The target is a bacterial stress responsive A/B barrel domain protein, possibly one domain of a longer chain: MLKHIVMWRYKDGAEGKSPLEHAQWMKQNLEALVGVVPEILDLEYGIDQMSTPASYHGVLTVVVADAEALKRYANHPEHLKIVDYASRVTESRVVVDYTL

The starting binder is a nanobody (VHH), numbered sequentially along its chain: QVQLVETGGGLVQPGGSLRLSCAASGFTIENSYMGWARQVPGKGLEWVSYIYLMGVTKYQDSVKGRFTISRDNAKSTVYLQMNSLKPEDTAVYYCATRKYDFETDAASESWGQGTQVTVSS

The predicted pose of the binder on its target:
């Protein structure tokens, strides 16, 4: 299995929202993919509670079967809607993918 | 290079049918979502239908039950069967694809040139 971990830092005031509001939007919409995107074996979205200079605003953890399943997840039309939103409001994004 | 070429447009009477074809090259259509959008005079661009990996389909409410999207992977072609056509279906129809770009972490789009569909008495 492959674990896909992504952290975002959002632009303050982008589309008239705070970074917390963006993280809440991302959480709601990413969690809604469960049962819609069959490649998702497990999904969790966490919103940062500490707000330090090194902190990002939110983190996604997704488990998929393998790299090909990750590609299908990434290209799923419902996921692409979230990518569109994130591309407009994200200041910084980092990712790690590893096998379990 | 991604290329999308639409054919099958034309003039048809209300209640008639047309089948649009979108020939795709430069990518593997099985791994992309493919769809049809239309530019309605005076209303701008709106999506019509999409087909996803594994053959799952989505339709705009105004065309459900009248339009059918399908895909032939061997011919790299997506179709839109349009039945029971109405004057409000008059538009330029565009084939489009969207895919995730792992280098930019964004969706990218490719569009065809469009084909005119006119529904008129």
């Amino acid at each position: 299995m492959l674990k896909h971990i992504v952290m975002w830092r959002y632009k303050d005031g982008a589309e008239g929202k705070s970074p917390l509001e963006h993280a809440q939007w991302m959480k709601q919409n990413l969690e809604a993919l469960v049962g819609v995107v069959p490649e998702i074996l497990d999904l969790e979205y966490g919103i940062d509670q500490m707000s330090t200079p090194a902190s990002y605003h939110g983190v996604l953890t997704v488990v998929v079967a393998d790299a090909e399943a990750l590609k299908r997840y990434a290209n799923h039309p419902e996921h692409l809607k979230i990518v569109d939103y994130a591309s407009r409001v994200t200041e910084s994004r980092v990712v790690v993918d590893y096998t379990l | 290079q991604v290329q999308l070429v639409e054919t099958g447009g034309g003039l048809v009477q209300p209640g008639g049918s047309l089948r649009l074809s979108c020939a795709a090259s430069g990518f593997t259509i099985e791994n992309s979502y493919m769809g049809w959008a239309r530019q309605v005079p005076g209303k701008g661009l709106e999506w019509v239908s999409y087909i996803y990996l594994m053959g799952v389909t989505k339709y705009q409410d105004s065309v459900k039950g009248r339009f059918t999207i399908s895909r032939d992977n061997a011919k790299s072609t997506v179709y839109l069967q349009m039945n029971s056509l109405k004057p409000e279906d008059t538009a330029v129809y565009y084939c489009a694809t969207r895919k995730y770009d792992f280098e930019t972490d964004a969706a990218s789009e490719s569009w065809g040139q469009g084909t005119q569909v006119t529904v008129s008495s």

The site is mostly helical, running from target L70 to S87, with H76 in a loop and R93 on a strand. All structures and binding changes here are computational predictions, not observations. Each variant is compared with the baseline, the best design so far. Mutations are always in the binder, which has no reliable placement on the target at the start.

Q: What does R98->N/Y100->G do in CDR3?

A: It brings a predicted loss. A positive charge and an aromatic ring are removed, but neither design can be placed reliably, so contacts offer no explanation.

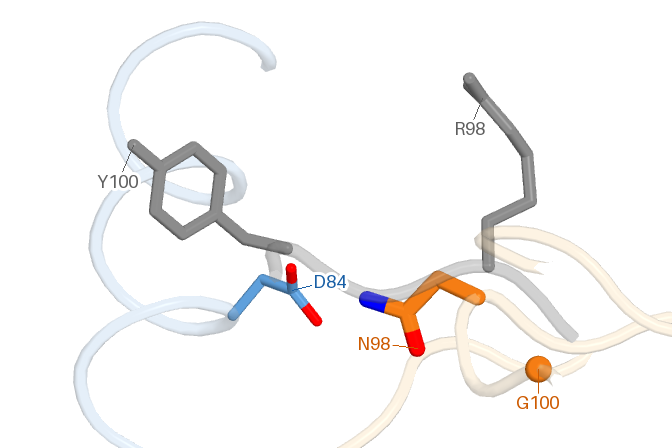
R98->N/Y100->G near target D84, with the old binder laid onto the new pose, old side chains gray, new ones orange and target residues blue. Each close-up shows one of several predicted models, with close polar atoms joined by dashes; some don't hold up in repeat predictions, and the text doesn't count them.

Q: How does N31->T/Y52->M fare in CDR1 and CDR2?

A: The prediction is a loss. A small polar residue changes shape and a ring gives way to a flexible chain, while the binding mode stays unresolved.

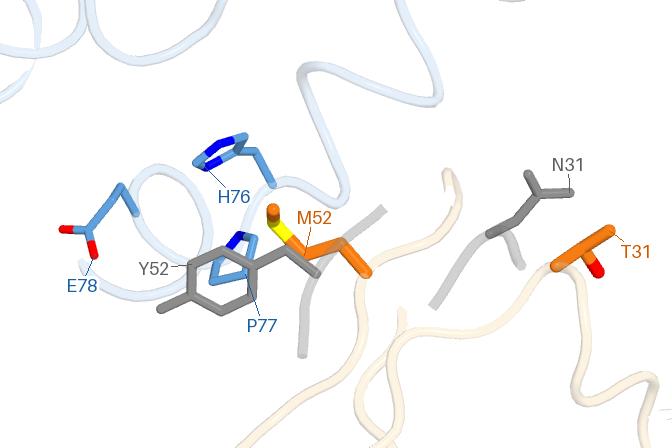
N31->T/Y52->M beside target H76, P77 and E78.

Q: What about Y33->W/R98->S/F102->I, across CDR1 and CDR3?

A: A loss is predicted. The variant enlarges one ring, removes another and drops a charge. Without a trustworthy pose, the cause is unknown.

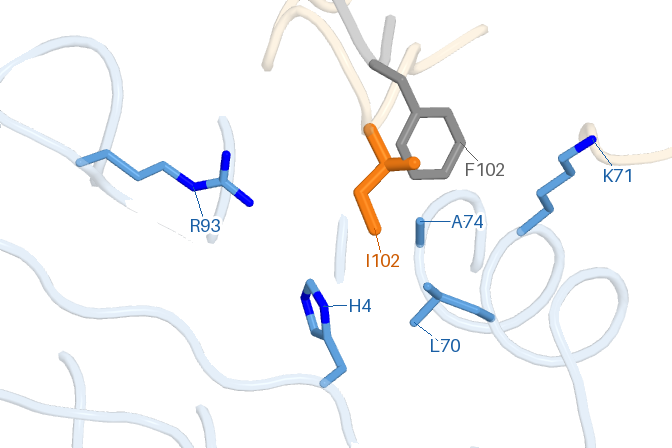
F102->I with target H4, L70, K71, A74 and R93.

Q: What follows from Y33->L/A106->Q, in CDR1 and CDR3?

A: This is a predicted gain, and it becomes the baseline. The binder now has a defined pose, with L33 against target P77 and Q106 grazing target V83 and S87. A compact leucine may fit the nonpolar proline ring better than a bulky aromatic does, though the mutations are not tested separately.

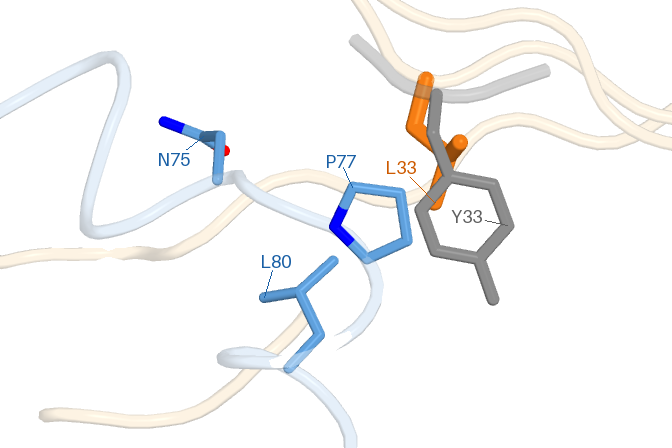
Y33->L with target N75, P77 and L80.

Q: How does G55->D/K58->E/Y100->F, in CDR2 and CDR3, compare?

A: It gives a large predicted gain and is carried forward. Binder Y100 lies against target A74, N75, L80 and V83 and hydrogen-bonds to target R93. F100 keeps A74, V83 and a hydrogen bond from its backbone to N75, but gives up the rest. Position 55 has no lasting contact either way, and E58, replacing a lysine that also has none, comes close to the like-charged target E78. Phenylalanine may suit the nonpolar patch, but the contacts do not explain so large a gain.

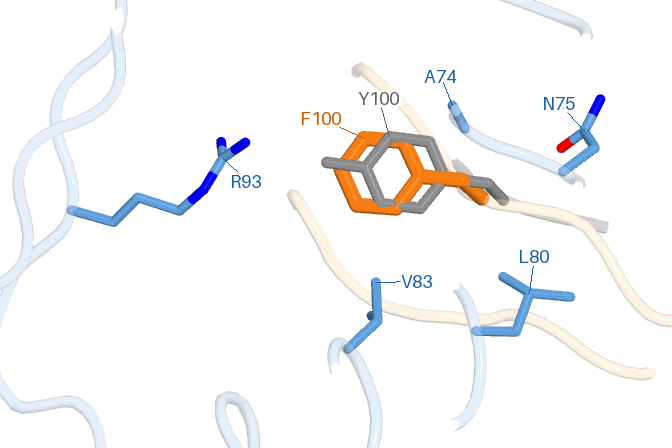
Y100->F with target A74, N75, L80, V83 and R93.

Q: What happens with Y50->R/L53->I in CDR2?

A: The result is a large predicted loss, and the pose becomes uncertain. In the baseline, binder Y50 rests against target P77, while L53 makes no lasting contact. Putting a charged side chain against the proline ring is the likelier cause.

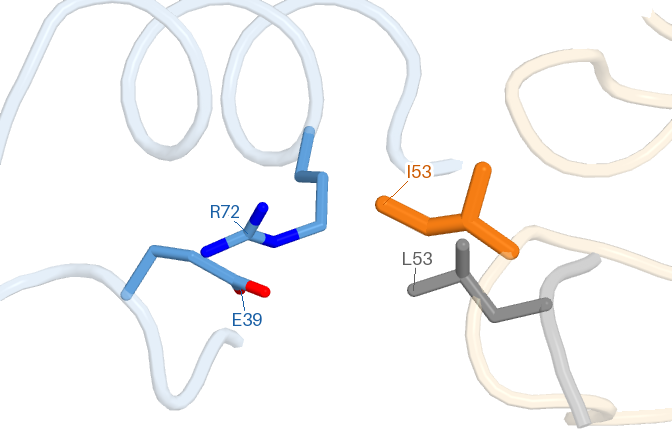
L53->I near target E39 and R72, with the variant laid onto the earlier pose.

Q: What does R98->Y/F100->I do in CDR3?

A: A large loss is predicted, and the binder sits differently. The salt bridge from binder R98 to target D84 disappears, and Y98 finds no stable partner. I100 meets target K81 instead of A74, N75 and V83. Losing either the charge pair or the ring could unseat the loop.

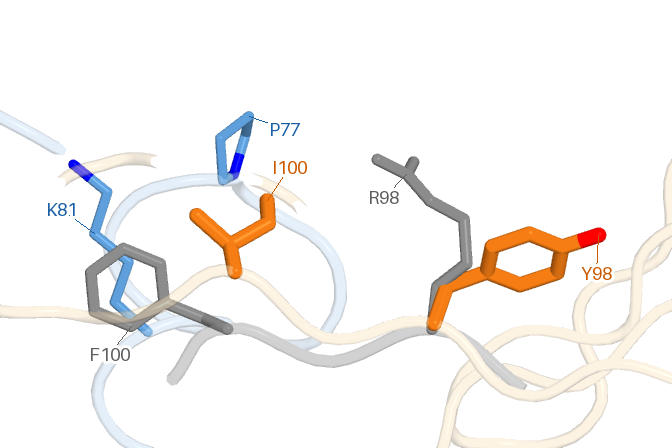
R98->Y/F100->I near target P77 and K81, with the old binder laid onto the new pose.

Q: And V56->E/F102->Y, in CDR2 and CDR3?

A: The pair produces a large predicted loss. Binder V56 brushes target H76 and P77, whereas E56 brushes only H76. F102 fits against target K71 and A74, but Y102 only skims them and L70. The added hydroxyl may spoil a close nonpolar fit, and the new acid may also carry a cost.

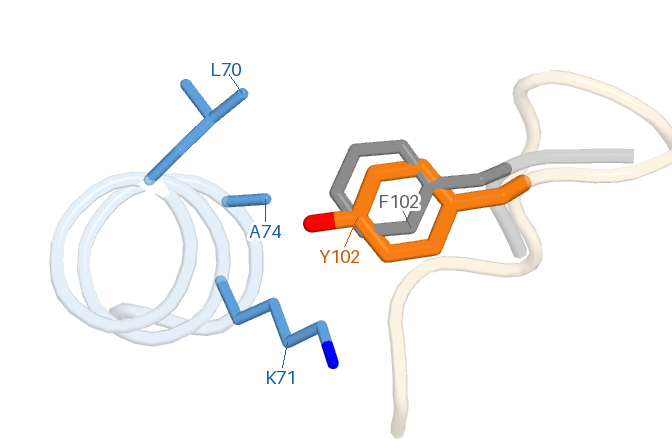
F102->Y with target L70, K71 and A74.

Q: How does L53->G/R98->P, in CDR2 and CDR3, turn out?

A: It is a large predicted loss, with no dependable pose. Binder L53 has no lasting contact to lose, but proline cannot replace the salt bridge from R98 to target D84. Flexible glycine and rigid proline may also reshape their loops.

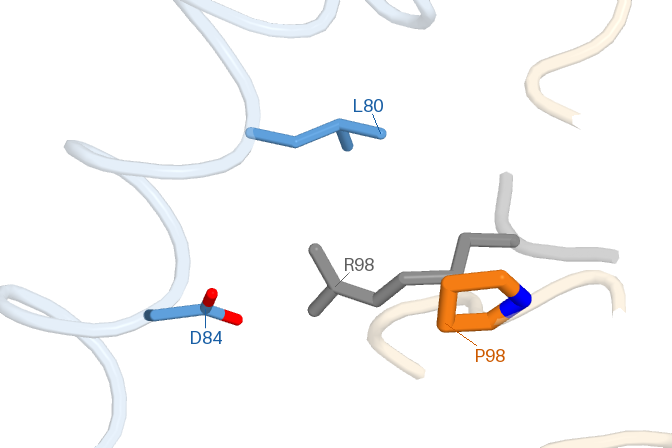
R98->P near target L80 and D84, with the variant laid onto the earlier pose.

Q: What comes of Y52->N/E58->F/R98->Y, across CDR2 and CDR3?

A: The model predicts a large loss and cannot settle on a placement. In the baseline, binder Y52 hydrogen-bonds to the backbone of target R72 and covers N75, H76 and P77, a span probably too wide for asparagine. R98 can no longer pair with target D84. Any benefit of removing the acid near target E78 is hidden.

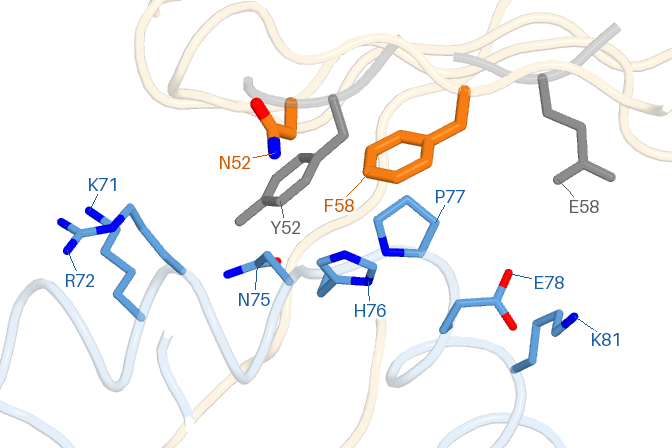
Y52->N/E58->F with target R72, N75, H76, P77 and E78.

Q: What is the effect of L53->M/S108->V, in CDR2 and CDR3?

A: A predicted gain makes this the new baseline. Binder M53 lightly touches target R72, where leucine has no lasting contact, perhaps because methionine is longer and more flexible. Position 108 has no stable partner before or after, so contacts explain little of the gain.

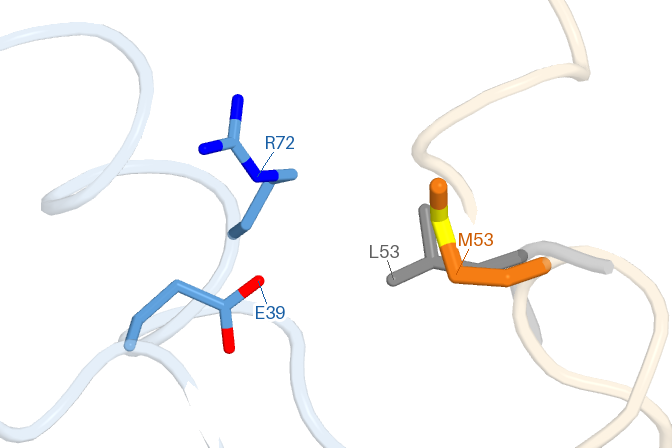
L53->M near target E39 and R72.

Q: How does Y52->D/F102->Y fare in CDR2 and CDR3?

A: The outcome is a large predicted loss. Binder D52 keeps none of the tyrosine's contacts, and Y102 only skims target L70, K71 and A74, where F102 fits closely. Binder Y50 also leaves target P77, and E58 moves away from target E78. Binder N31 gains a hydrogen bond to target E68, while M53 and R98 reach target H76 and L80, but these apparently cannot make up for the weakened aromatic contacts.

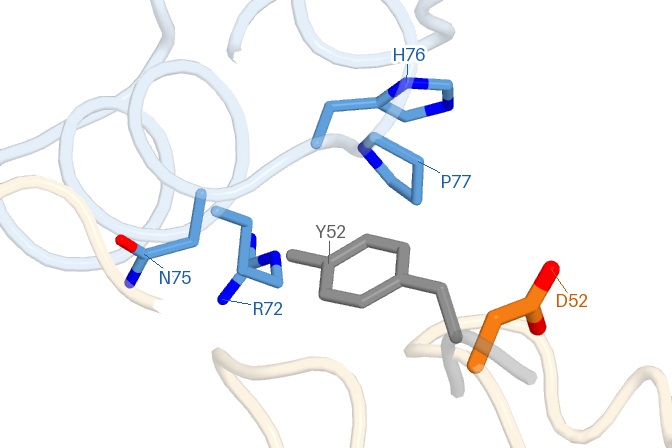
Y52->D with target R72, N75, H76 and P77.

Q: What about F100->Y/Q106->T in CDR3?

A: This one is a predicted loss. Binder Y100 keeps the phenylalanine's contacts, adds target H79 and L80, and hydrogen-bonds to target R93. T106 grazes target V83 and S87 just as Q106 does. More contact is therefore not always better. Burying a hydroxyl may cost more than its bond repays, which would agree with the earlier Y100->F variant, but neither comparison isolates position 100.

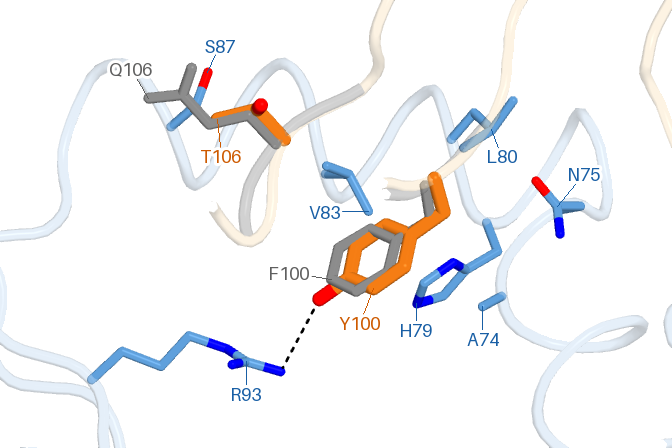
F100->Y/Q106->T with target A74, H79, L80, V83, S87 and R93.

Q: What does Y52->K/D105->L do in CDR2 and CDR3?

A: It leads to a large predicted loss and an altered pose. Binder K52 retains only target N75 among the tyrosine's partners. D105 lies against target R93 and forms a salt bridge with it, whereas uncharged L105 has no lasting contact. Anchors in both loops weaken together, which may explain the shift.

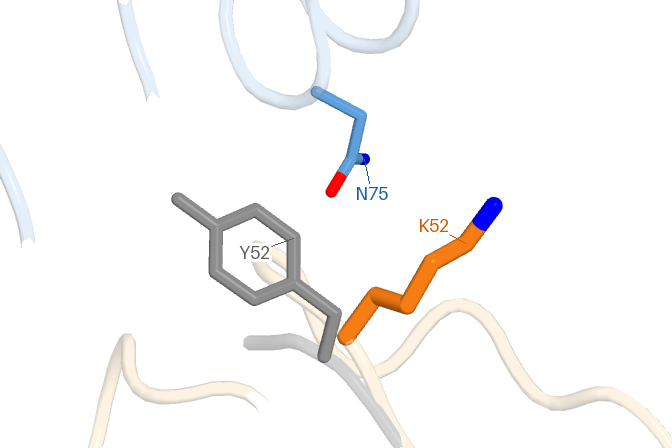
Y52->K near target N75, with the old binder laid onto the new pose.

Q: How does Y52->I/F100->L, in CDR2 and CDR3, compare?

A: The prediction is a large loss, with the placement unresolved. Both new side chains are hydrophobic, but neither has a flat ring, and isoleucine cannot hydrogen-bond to the backbone of target R72 as Y52 does. Hydrophobicity alone seems insufficient in at least one of these positions.

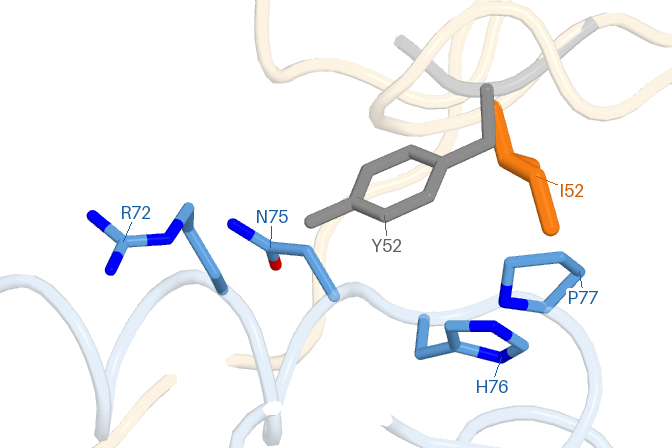
Y52->I near target R72, N75, H76 and P77, with the variant laid onto the earlier pose.

Q: What happens with N31->L/R98->S/A107->D, across CDR1 and CDR3?

A: A large predicted loss comes with a changed pose. Binder N31 lies against target R72 and hydrogen-bonds through its backbone to target N75, whereas L31 ends up at target R93. S98 loses the salt bridge to target D84. A107 brushes target L80, V83 and D84, but D107 holds no contact. Removing a positive charge and adding a negative one near D84 plausibly pushes CDR3 away.

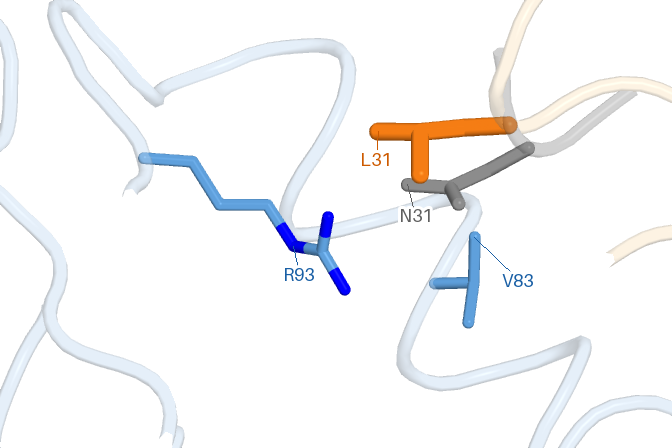
N31->L near target V83 and R93, with the old binder laid onto the new pose.

The best design combines Y33->L/L53->M/G55->D/K58->E/Y100->F/A106->Q/S108->V, with a confidently modelled interface and a large predicted gain over the start: QVQLVETGGGLVQPGGSLRLSCAASGFTIENSLMGWARQVPGKGLEWVSYIYMMDVTEYQDSVKGRFTISRDNAKSTVYLQMNSLKPEDTAVYYCATRKFDFETDQAVESWGQGTQVTVSS

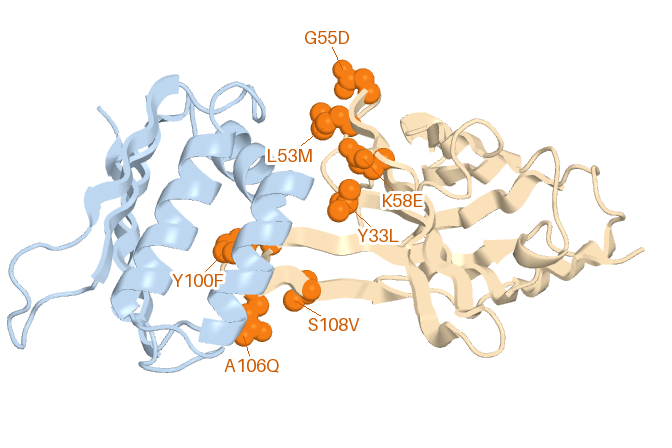
The final complex, with the target pale blue, the binder pale orange and side chains that differ from the start as orange spheres.

Q: What does this target want from a binder?

A: The predictions favor nonpolar and aromatic contacts along the helical surface, supported by salt bridges, although every variant combines mutations and single-position preferences are inferred. Around target P77, they favor a compact L33, which also reaches target L80, and the rings of Y50 and Y52. Binder Y52 also hydrogen-bonds to the backbone of target R72, while N31 lies against R72 and bonds through its own backbone to target N75.

In CDR3, they favor rings without hydroxyls: F100 against target A74 and V83, and F102 against target L70, K71 and A74. The preferred charges are a positive R98 for target D84 and a negative D105 for target R93.

The predictions argue against replacing these rings with aliphatic or charged side chains, breaking either salt bridge, or adding an acid near target D84. Binder E58 remains close to target E78 in the best design, so that like-charge pairing appears tolerated, though nothing shows that it helps.